The target is the protein component of ribonuclease P from Gammaproteobacteria, part of the enzyme that trims the 5′ leader from precursor tRNA. The binding site spans a short helix and the neighboring strands and loops, where exposed hydrophobic side chains lie among charged, mostly basic ones.

Target sequence: MERPVPGQGYGFPRSHRLASPVEFRFVFEDACRSSDSWLTVLARPNSLAHPRLGLALSRKQIRKAVDRNRIKRLVRESFRLRQAQLGTIDYVVMARTPATSVNSAVLLRALEKHWLILTRRCSGSSSP

Starting minibinder, 87 residues: QSFAQRLLRRLFDEMERHLSDDAFIEFLFIIAIFLDEYEERREEGGGEDAEEALMAALEEALEGFSPEDRRIIIREFRRFLRRLRNQ

Predicted starting complex, target first:
């Protein structure tokens, strides 16, 4: 099985990540929102040529690192695979405690529904 | 641009002044969850008792912060909710 080479295919480079306070604050200040029992996803159009993803997993709500890391991997993989369809939008994914006990396929289907809703809701403000 | 968005920016300005970068990001995560809960309770017609229960739960959620940071967060979030309610 061949592995992807960093920087040659669909990766998750730093330019596609939200990590700084300013970057997270940008989304939190004025976001479209989509929520269910497991996930809340925030979205705000950016001025870039690509989407970005931030992960907001509270250590209080999800205390075990293994649970947070599982959710992070699922979200990052889903984001990577759908990048071309996510628009020029910043997304923040938050997980609620029940997400730790739901199977991965169900969680991924829920996440993909949020992507669809938010991409449609937020991209209506973009020029053609 | 809503009044609530302006209040949120003022809250974030105050918190950025007092919190380290890592603490501020954790604050954002926790507050976003609690704002969702506040909106649900407001739609259900919750009163002062529901707001106080929310504030008590917030205090517990902040246990990973220093005592000083917790005090500031609780003070400023309570001010934020009060201003939001009085609109």
């Amino acid at each position: 099985m061949e592995r992807p080479v960093p920087g040659q295919g669909y990766g998750f480079p730093r330019s596609h990540r939200l990590a700084s306070p300013v970057e997270f604050r940008f989304v939190f200040e004025d976001a479209c929102r989509s929520s269910d029992s497991w996930l809340t996803v925030l979205a705000r159009p950016n001025s870039l040529a690509h989407p970005r993803l931030g992960l907001a997993l509270s250590r209080k709500q999800i205390r075990k690192a293994v649970d947070r890391n599982r959710i992070k991997r699922l979200v990052r993989e889903s984001f990577r695979l759908r990048q071309a369809q996510l628009g020029t939008i910043d997304y923040v994914v938050m997980a609620r405690t029940p997400a730790t006990s739901v199977n991965s396929a169900v969680l991924l289907r829920a996440l993909e529904k949020h992507w669809l809703i938010l991409t449609r809701r937020c991209s209506g403000s973009s020029s053609p | 641009q809503s009044f609530a968005q302006r209040l949120l920016r003022r809250l974030f300005d105050e918190m950025e002044r007092h919190l380290s970068d890592d603490a501020f990001i954790e604050f954002l995560f926790i507050i976003a969850i609690f704002l969702d809960e506040y909106e649900e309770r407001r739609e259900e017609g919750g009163g002062e008792d529901a707001e106080e229960a929310l504030m008590a739960a917030l205090e517990e959620a902040l246990e990973g912060f220093s005592p000083e940071d917790r005090r500031i967060i609780i003070r400023e979030f309570r001010r934020f909710l009060r201003r939001l309610r009085n609109q």

Every structure here was computed, and every outcome reflects how a predicted interface was rated, with nothing measured.

In the starting model, binder helix 1 ran along target Arg25, Phe28, Glu29 and Asp30. Helix 2 covered target Pro21, Phe24, Phe28 and Met94, and helix 3 reached target Lys60. Each mutant was built on the running best, initially this starting design.

The first mutant, Asp36Leu, scored level with the start. In helix 2, salt bridges to target Arg33 and Arg96 gave way to nonpolar contact with target Arg33 and Thr40, apparently an even trade. The aspartate stayed.

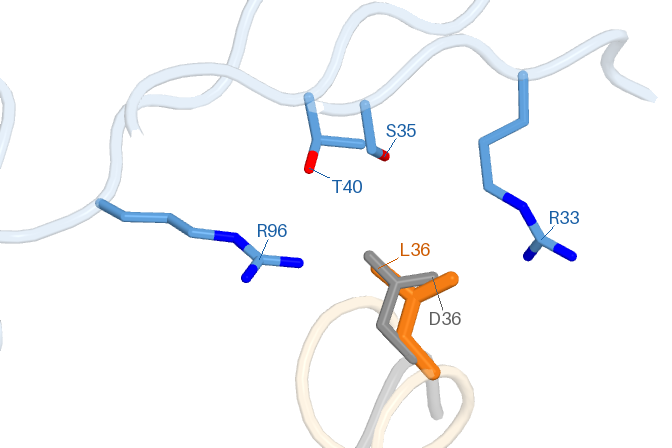
Asp36Leu near target Arg33, Thr40 and Arg96, with the old side chain gray, the new one orange and target residues blue. Each close-up shows one of several predicted models, with close polar atoms joined by dashes; the text goes by what most predictions agree on, which may be fewer bonds.

Glu26Gln also made no real difference and was not kept. This helix 2 glutamate had hydrogen-bonded to target Ser58, whereas glutamine only grazed target Leu57 and Ser58, suggesting that the bond contributed little.

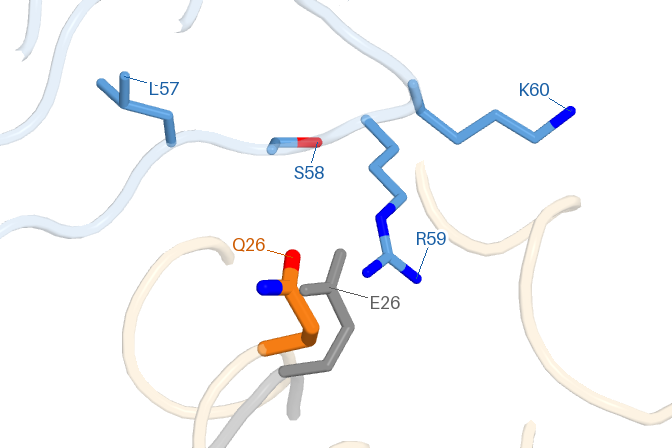
Glu26Gln beside target Leu57 and Ser58.

Asp13Ser with Glu26Asp scored below the running best and was dropped. Serine in helix 1 gave up a salt bridge to target Arg25, and the shorter acid at 26 lost the bond to target Ser58. Contacts also shifted around binder Ile25, Leu28 and Phe29, so no single change could be blamed.

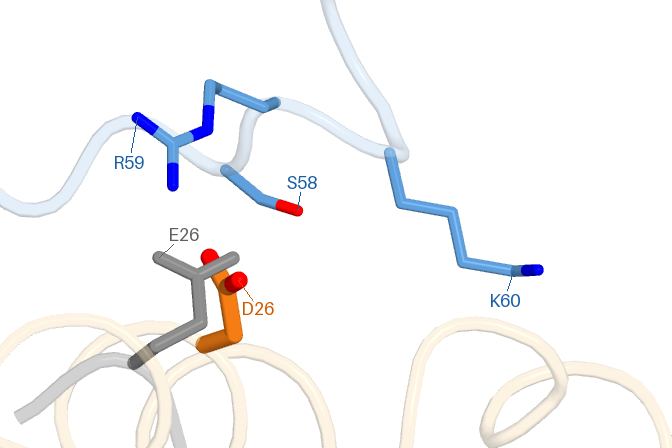
Glu26Asp beside target Ser58 and Arg59.

Leu8Lys with Phe29Val scored above the start and became the running best. In helix 1, lysine retained leucine's contact with target Glu29 and added a hydrogen bond to the backbone of target Phe28. In helix 2, phenylalanine had touched target Phe24 and Ala56, while the smaller valine sat against target Ala56 and Met94. Either the new bond or a snugger fit could have helped.

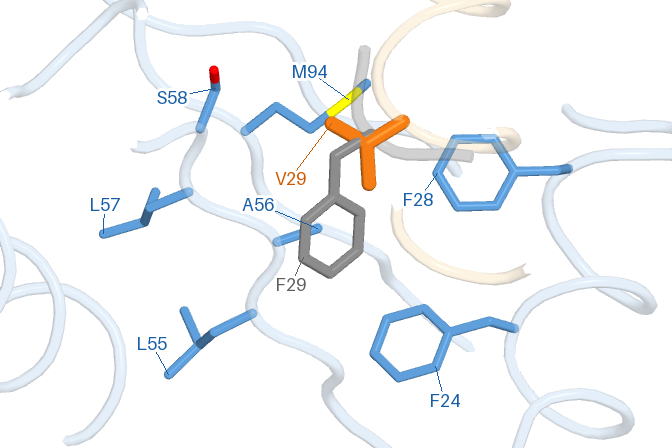
Phe29Val among target Phe24, Ala56 and Met94.

Val29Pro with Leu62Glu fell below the running best and was discarded. Proline still touched target Ala56 and Met94, but several contacts disappeared elsewhere, including the salt bridge from binder Asp36 to target Arg96. Proline may have distorted helix 2. Position 62 in helix 3 stayed clear of the target, though a charge there could have disturbed the binder's own fold.

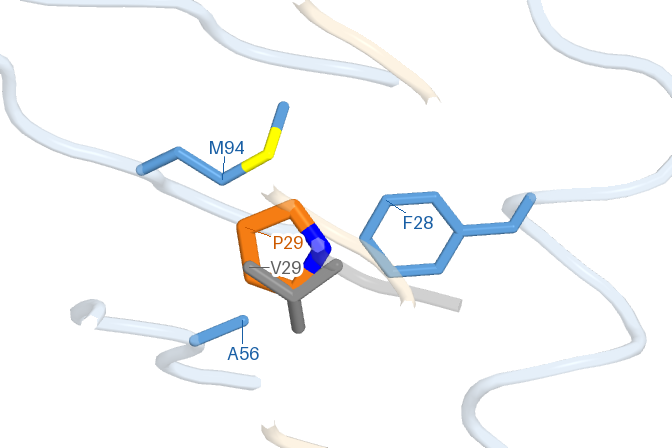
Val29Pro next to target Ala56 and Met94.

Glu16Gln with Ile33Phe came in above the running best and replaced it. Position 16 in helix 1 exchanged a salt bridge to target Arg25 for a hydrogen bond. In helix 2, isoleucine had only brushed target Gln61, whereas phenylalanine lay against target Met94 and Arg96. An aromatic ring suits both methionine and the long arginine side chain, making this a plausible, though unisolated, source of the gain.

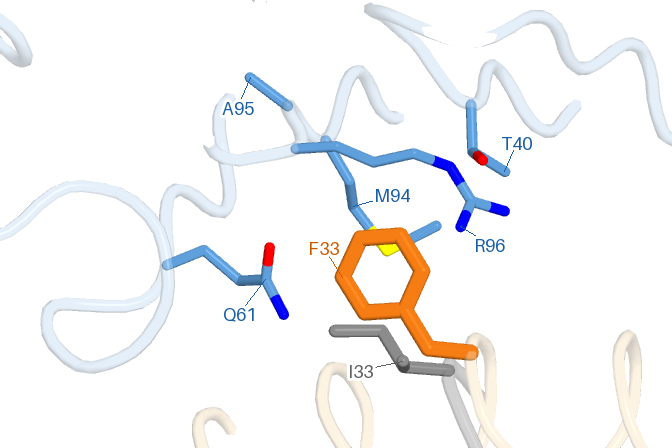
Ile33Phe near target Gln61, Met94 and Arg96.

Glu63Lys left the score essentially unchanged and was not adopted. Reversing this helix 3 charge removed the salt bridge to target Lys60, so that pairing seemed dispensable.

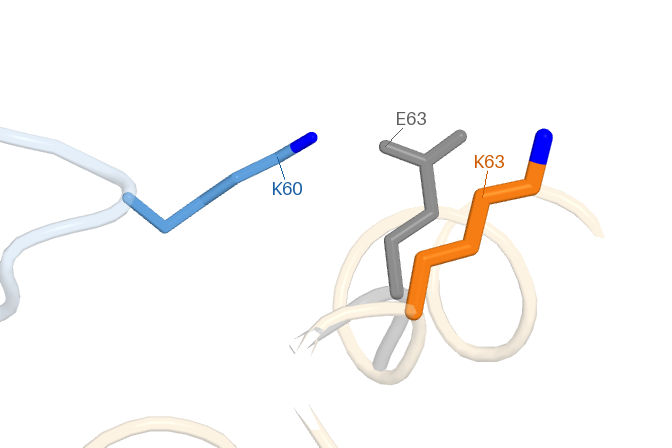
Glu63Lys near target Lys60.

Arg9His with Leu28Ile scored far below the running best and was rejected. Histidine in helix 1 kept the backbone hydrogen bond to target Arg25 but lost the salt bridge to target Glu29. Isoleucine in helix 2 still met target Arg25 and Phe28 but no longer reached target Phe24, and binder Val29 slipped off target Met94. Branching near the backbone may have spoiled the central hydrophobic fit, although the histidine could also have been responsible.

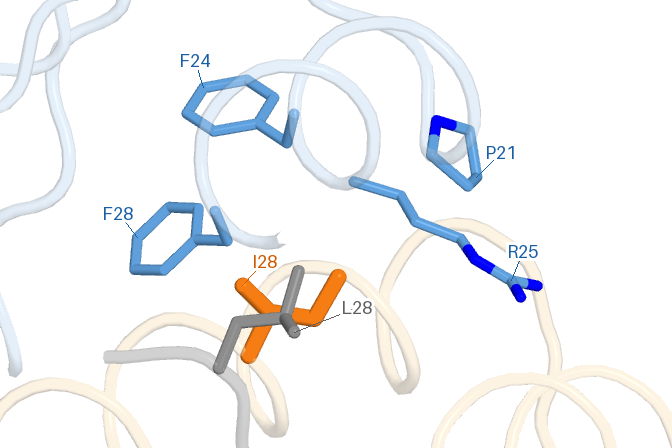
Leu28Ile facing target Phe24, Arg25 and Phe28.

Val29Ile with Glu60Asp tied with the running best, which stayed in place. Isoleucine preserved valine's contacts and added target Ser58, while position 60 in helix 3 lost a marginal touch on target Lys60. There appeared to be room for one more carbon at 29, but no reward for it.

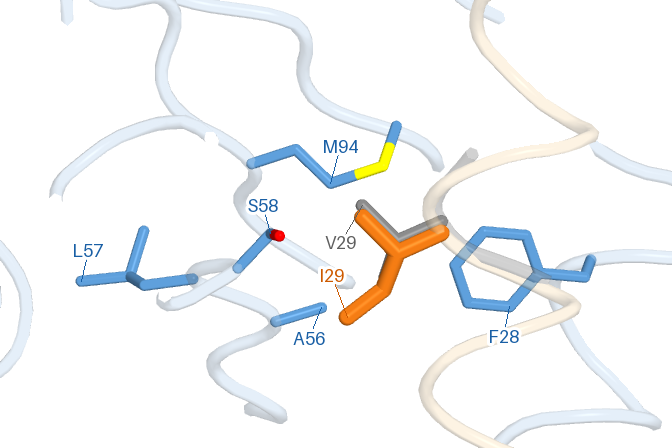
Val29Ile among target Ala56, Ser58 and Met94.

For Ala4Arg with Glu26Asp, the score hardly moved, and neither was retained. Position 4 in helix 1 made no lasting contact with either side chain. Aspartate at 26 let go of target Ser58, again suggesting a minor interaction.

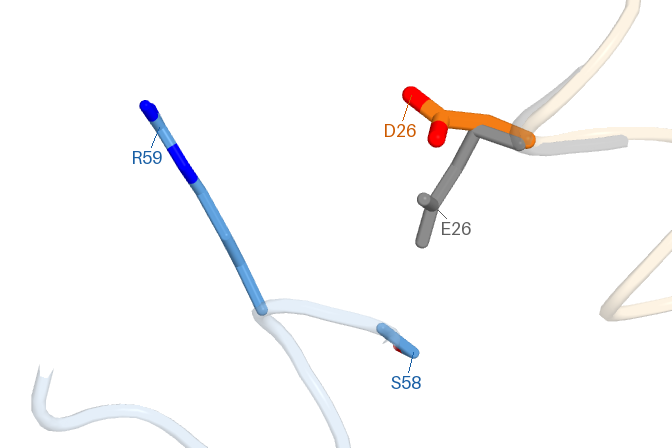
Glu26Asp near target Ser58 and Arg59.

Ala4Arg with Glu37Asp and Glu39Asp scored above the running best, and all three were carried forward. Arg4 again formed no firm contact. Neither helix 2 glutamate had engaged the target, but Asp37 formed a salt bridge with target Arg96, and Asp39 with target Arg33. Since the acids' charge was unchanged, better placement of the carboxylates was the likeliest explanation.

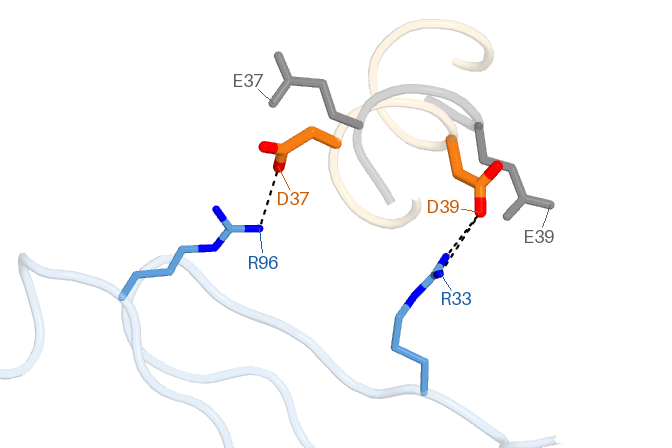
Glu37Asp and Glu39Asp with target Arg33 and Arg96.

Asp13Glu with Ala61Ser finished even with the running best and was left aside. Glutamate kept the salt bridge to target Arg25 and also leaned on that side chain, but binder Lys8, Arg9 and Leu28 lost contacts, perhaps cancelling any benefit. Position 61 in helix 3 only skimmed target Lys60, before and after.

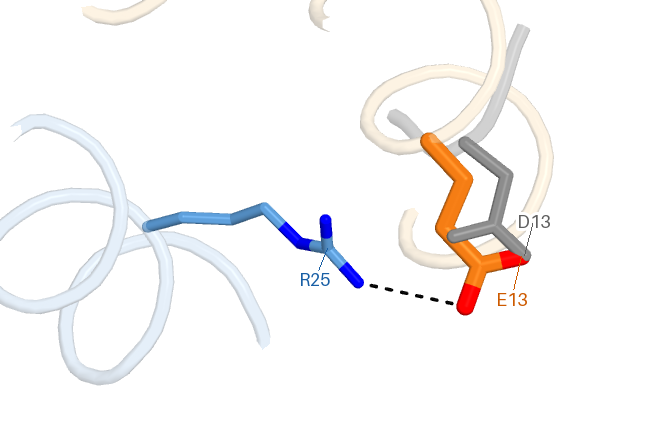
Asp13Glu beside target Arg25.

Phe33Tyr with Asp39Ser and Glu60Lys landed below the running best and was not kept. Tyrosine preserved the ring's contacts and added a hydrogen bond to the backbone of target Ala95. However, serine lost the salt bridge to target Arg33, and position 60 lost a backbone hydrogen bond it had by then formed with target Lys60. Removing acids and adding a base probably suited this positive surface poorly, and tyrosine's own effect remained unknown.

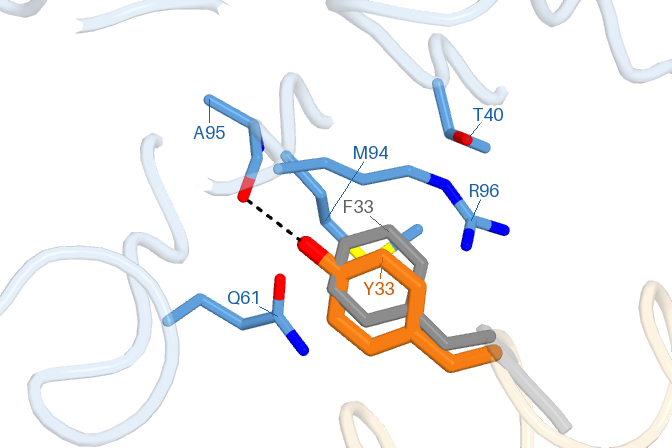
Phe33Tyr near target Met94, Ala95 and Arg96.

Val29Trp with Glu63Gln scored far below the running best and was discarded. Tryptophan added target Ser58 and Gln61 to valine's contacts and hydrogen-bonded to the backbone of target Ala56, while position 63 lost only a faint touch on target Lys60. Since Glu63Lys had been harmless, tryptophan was the likelier cause. Its contacts did not explain the drop, but its bulk may have crowded the interface.

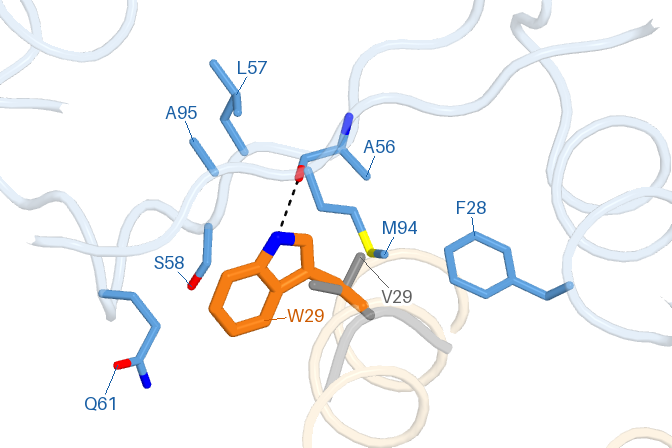
Val29Trp among target Ala56, Ser58, Gln61 and Met94.

Gln5Thr scored above the running best and took its place. Both side chains at this helix 1 position hydrogen-bonded to target Asp30 and rested against it, so the contacts offered no explanation. The shorter, less flexible threonine may have held that bond more easily.

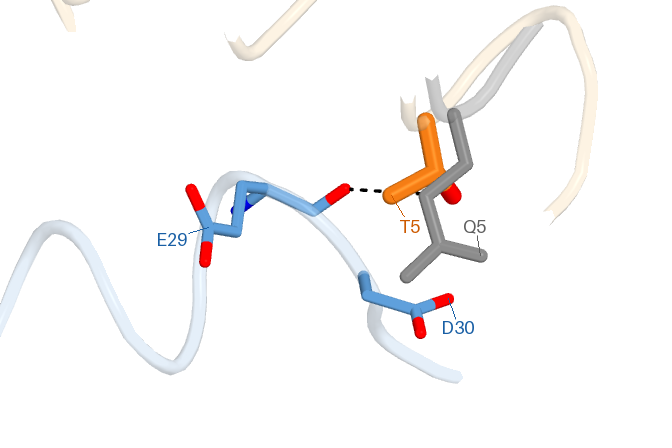
Gln5Thr beside target Glu29 and Asp30.

Arg9Lys with Asp13Ser and Glu68Ala matched the running best without displacing it. Lysine still touched target Glu29 but lost the salt bridge to it and the backbone bond to target Arg25, while escaping the nearby positive charge of target Arg44. Serine again gave up its salt bridge to target Arg25, binder Phe24 gained contact with target Pro21, and position 68 in helix 4 stayed off the interface. Neither salt bridge looked essential in this background.

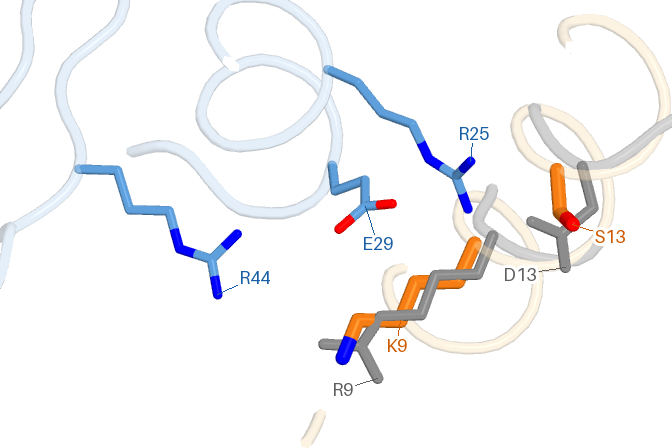
Arg9Lys and Asp13Ser near target Arg25, Glu29 and Arg44.

Arg9Lys alone likewise scored on a par with the running best and was not adopted. Lysine kept the backbone bond to target Arg25 and the contact with target Glu29, shedding both the salt bridge and the close approach to target Arg44. Lost attraction and relieved repulsion may have balanced.

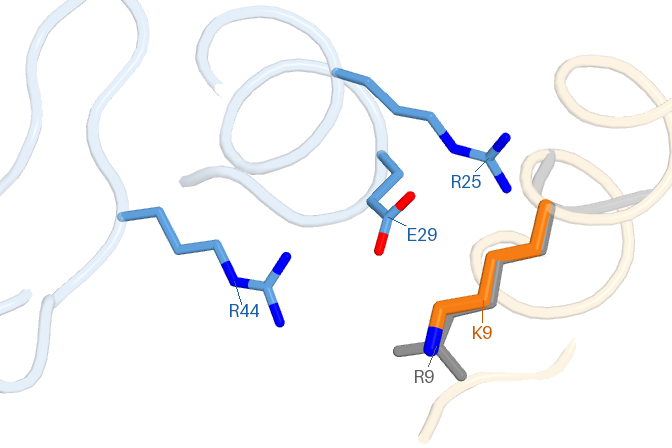
Arg9Lys near target Arg25, Glu29 and Arg44.

The best design overall was the Gln5Thr mutant, which also carried Ala4Arg, Leu8Lys, Glu16Gln, Phe29Val, Ile33Phe, Glu37Asp and Glu39Asp. It scored far above the start, and its interface was predicted with confidence.

Final sequence: QSFRTRLKRRLFDEMQRHLSDDAFIEFLVIIAFFLDDYDERREEGGGEDAEEALMAALEEALEGFSPEDRRIIIREFRRFLRRLRNQ

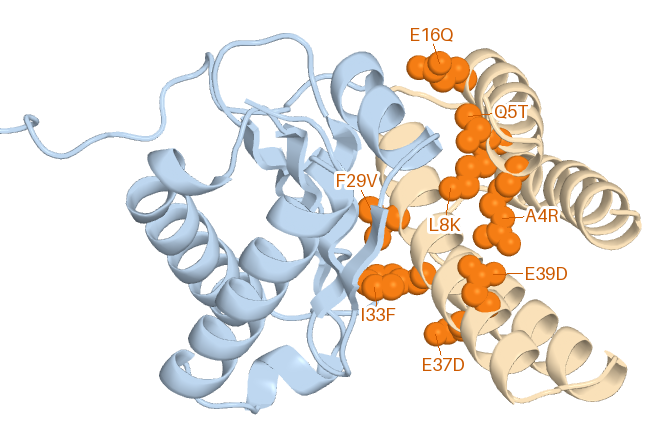
The final complex, with the target pale blue, the binder pale orange and side chains that differ from the start as orange spheres.

The predictions favored a hydrophobic center over target Pro21, Phe24, Arg25, Phe28 and Met94, supplied by binder Phe12, Phe24, Ile25, Leu28 and Ala32, of which only Leu28 was varied. The better-scoring designs had valine or isoleucine at binder position 29, facing target Ala56 and Met94, and phenylalanine at 33, against target Met94 and Arg96.

At the rim, they favored aspartates at binder positions 37 and 39 for target Arg96 and Arg33, threonine at 5 for target Asp30, lysine at 8 for the backbone of target Phe28, and glutamine at 16 for target Arg25. Only threonine's benefit was shown in isolation. Binder positions 9, 26, 36 and 63 each tolerated a single substitution.

The changes to avoid, all seen only in combinations, were proline or tryptophan at binder position 29, Arg9His with Leu28Ile, Asp13Ser with Glu26Asp, and replacing the acids at 39 and 60 with serine and lysine.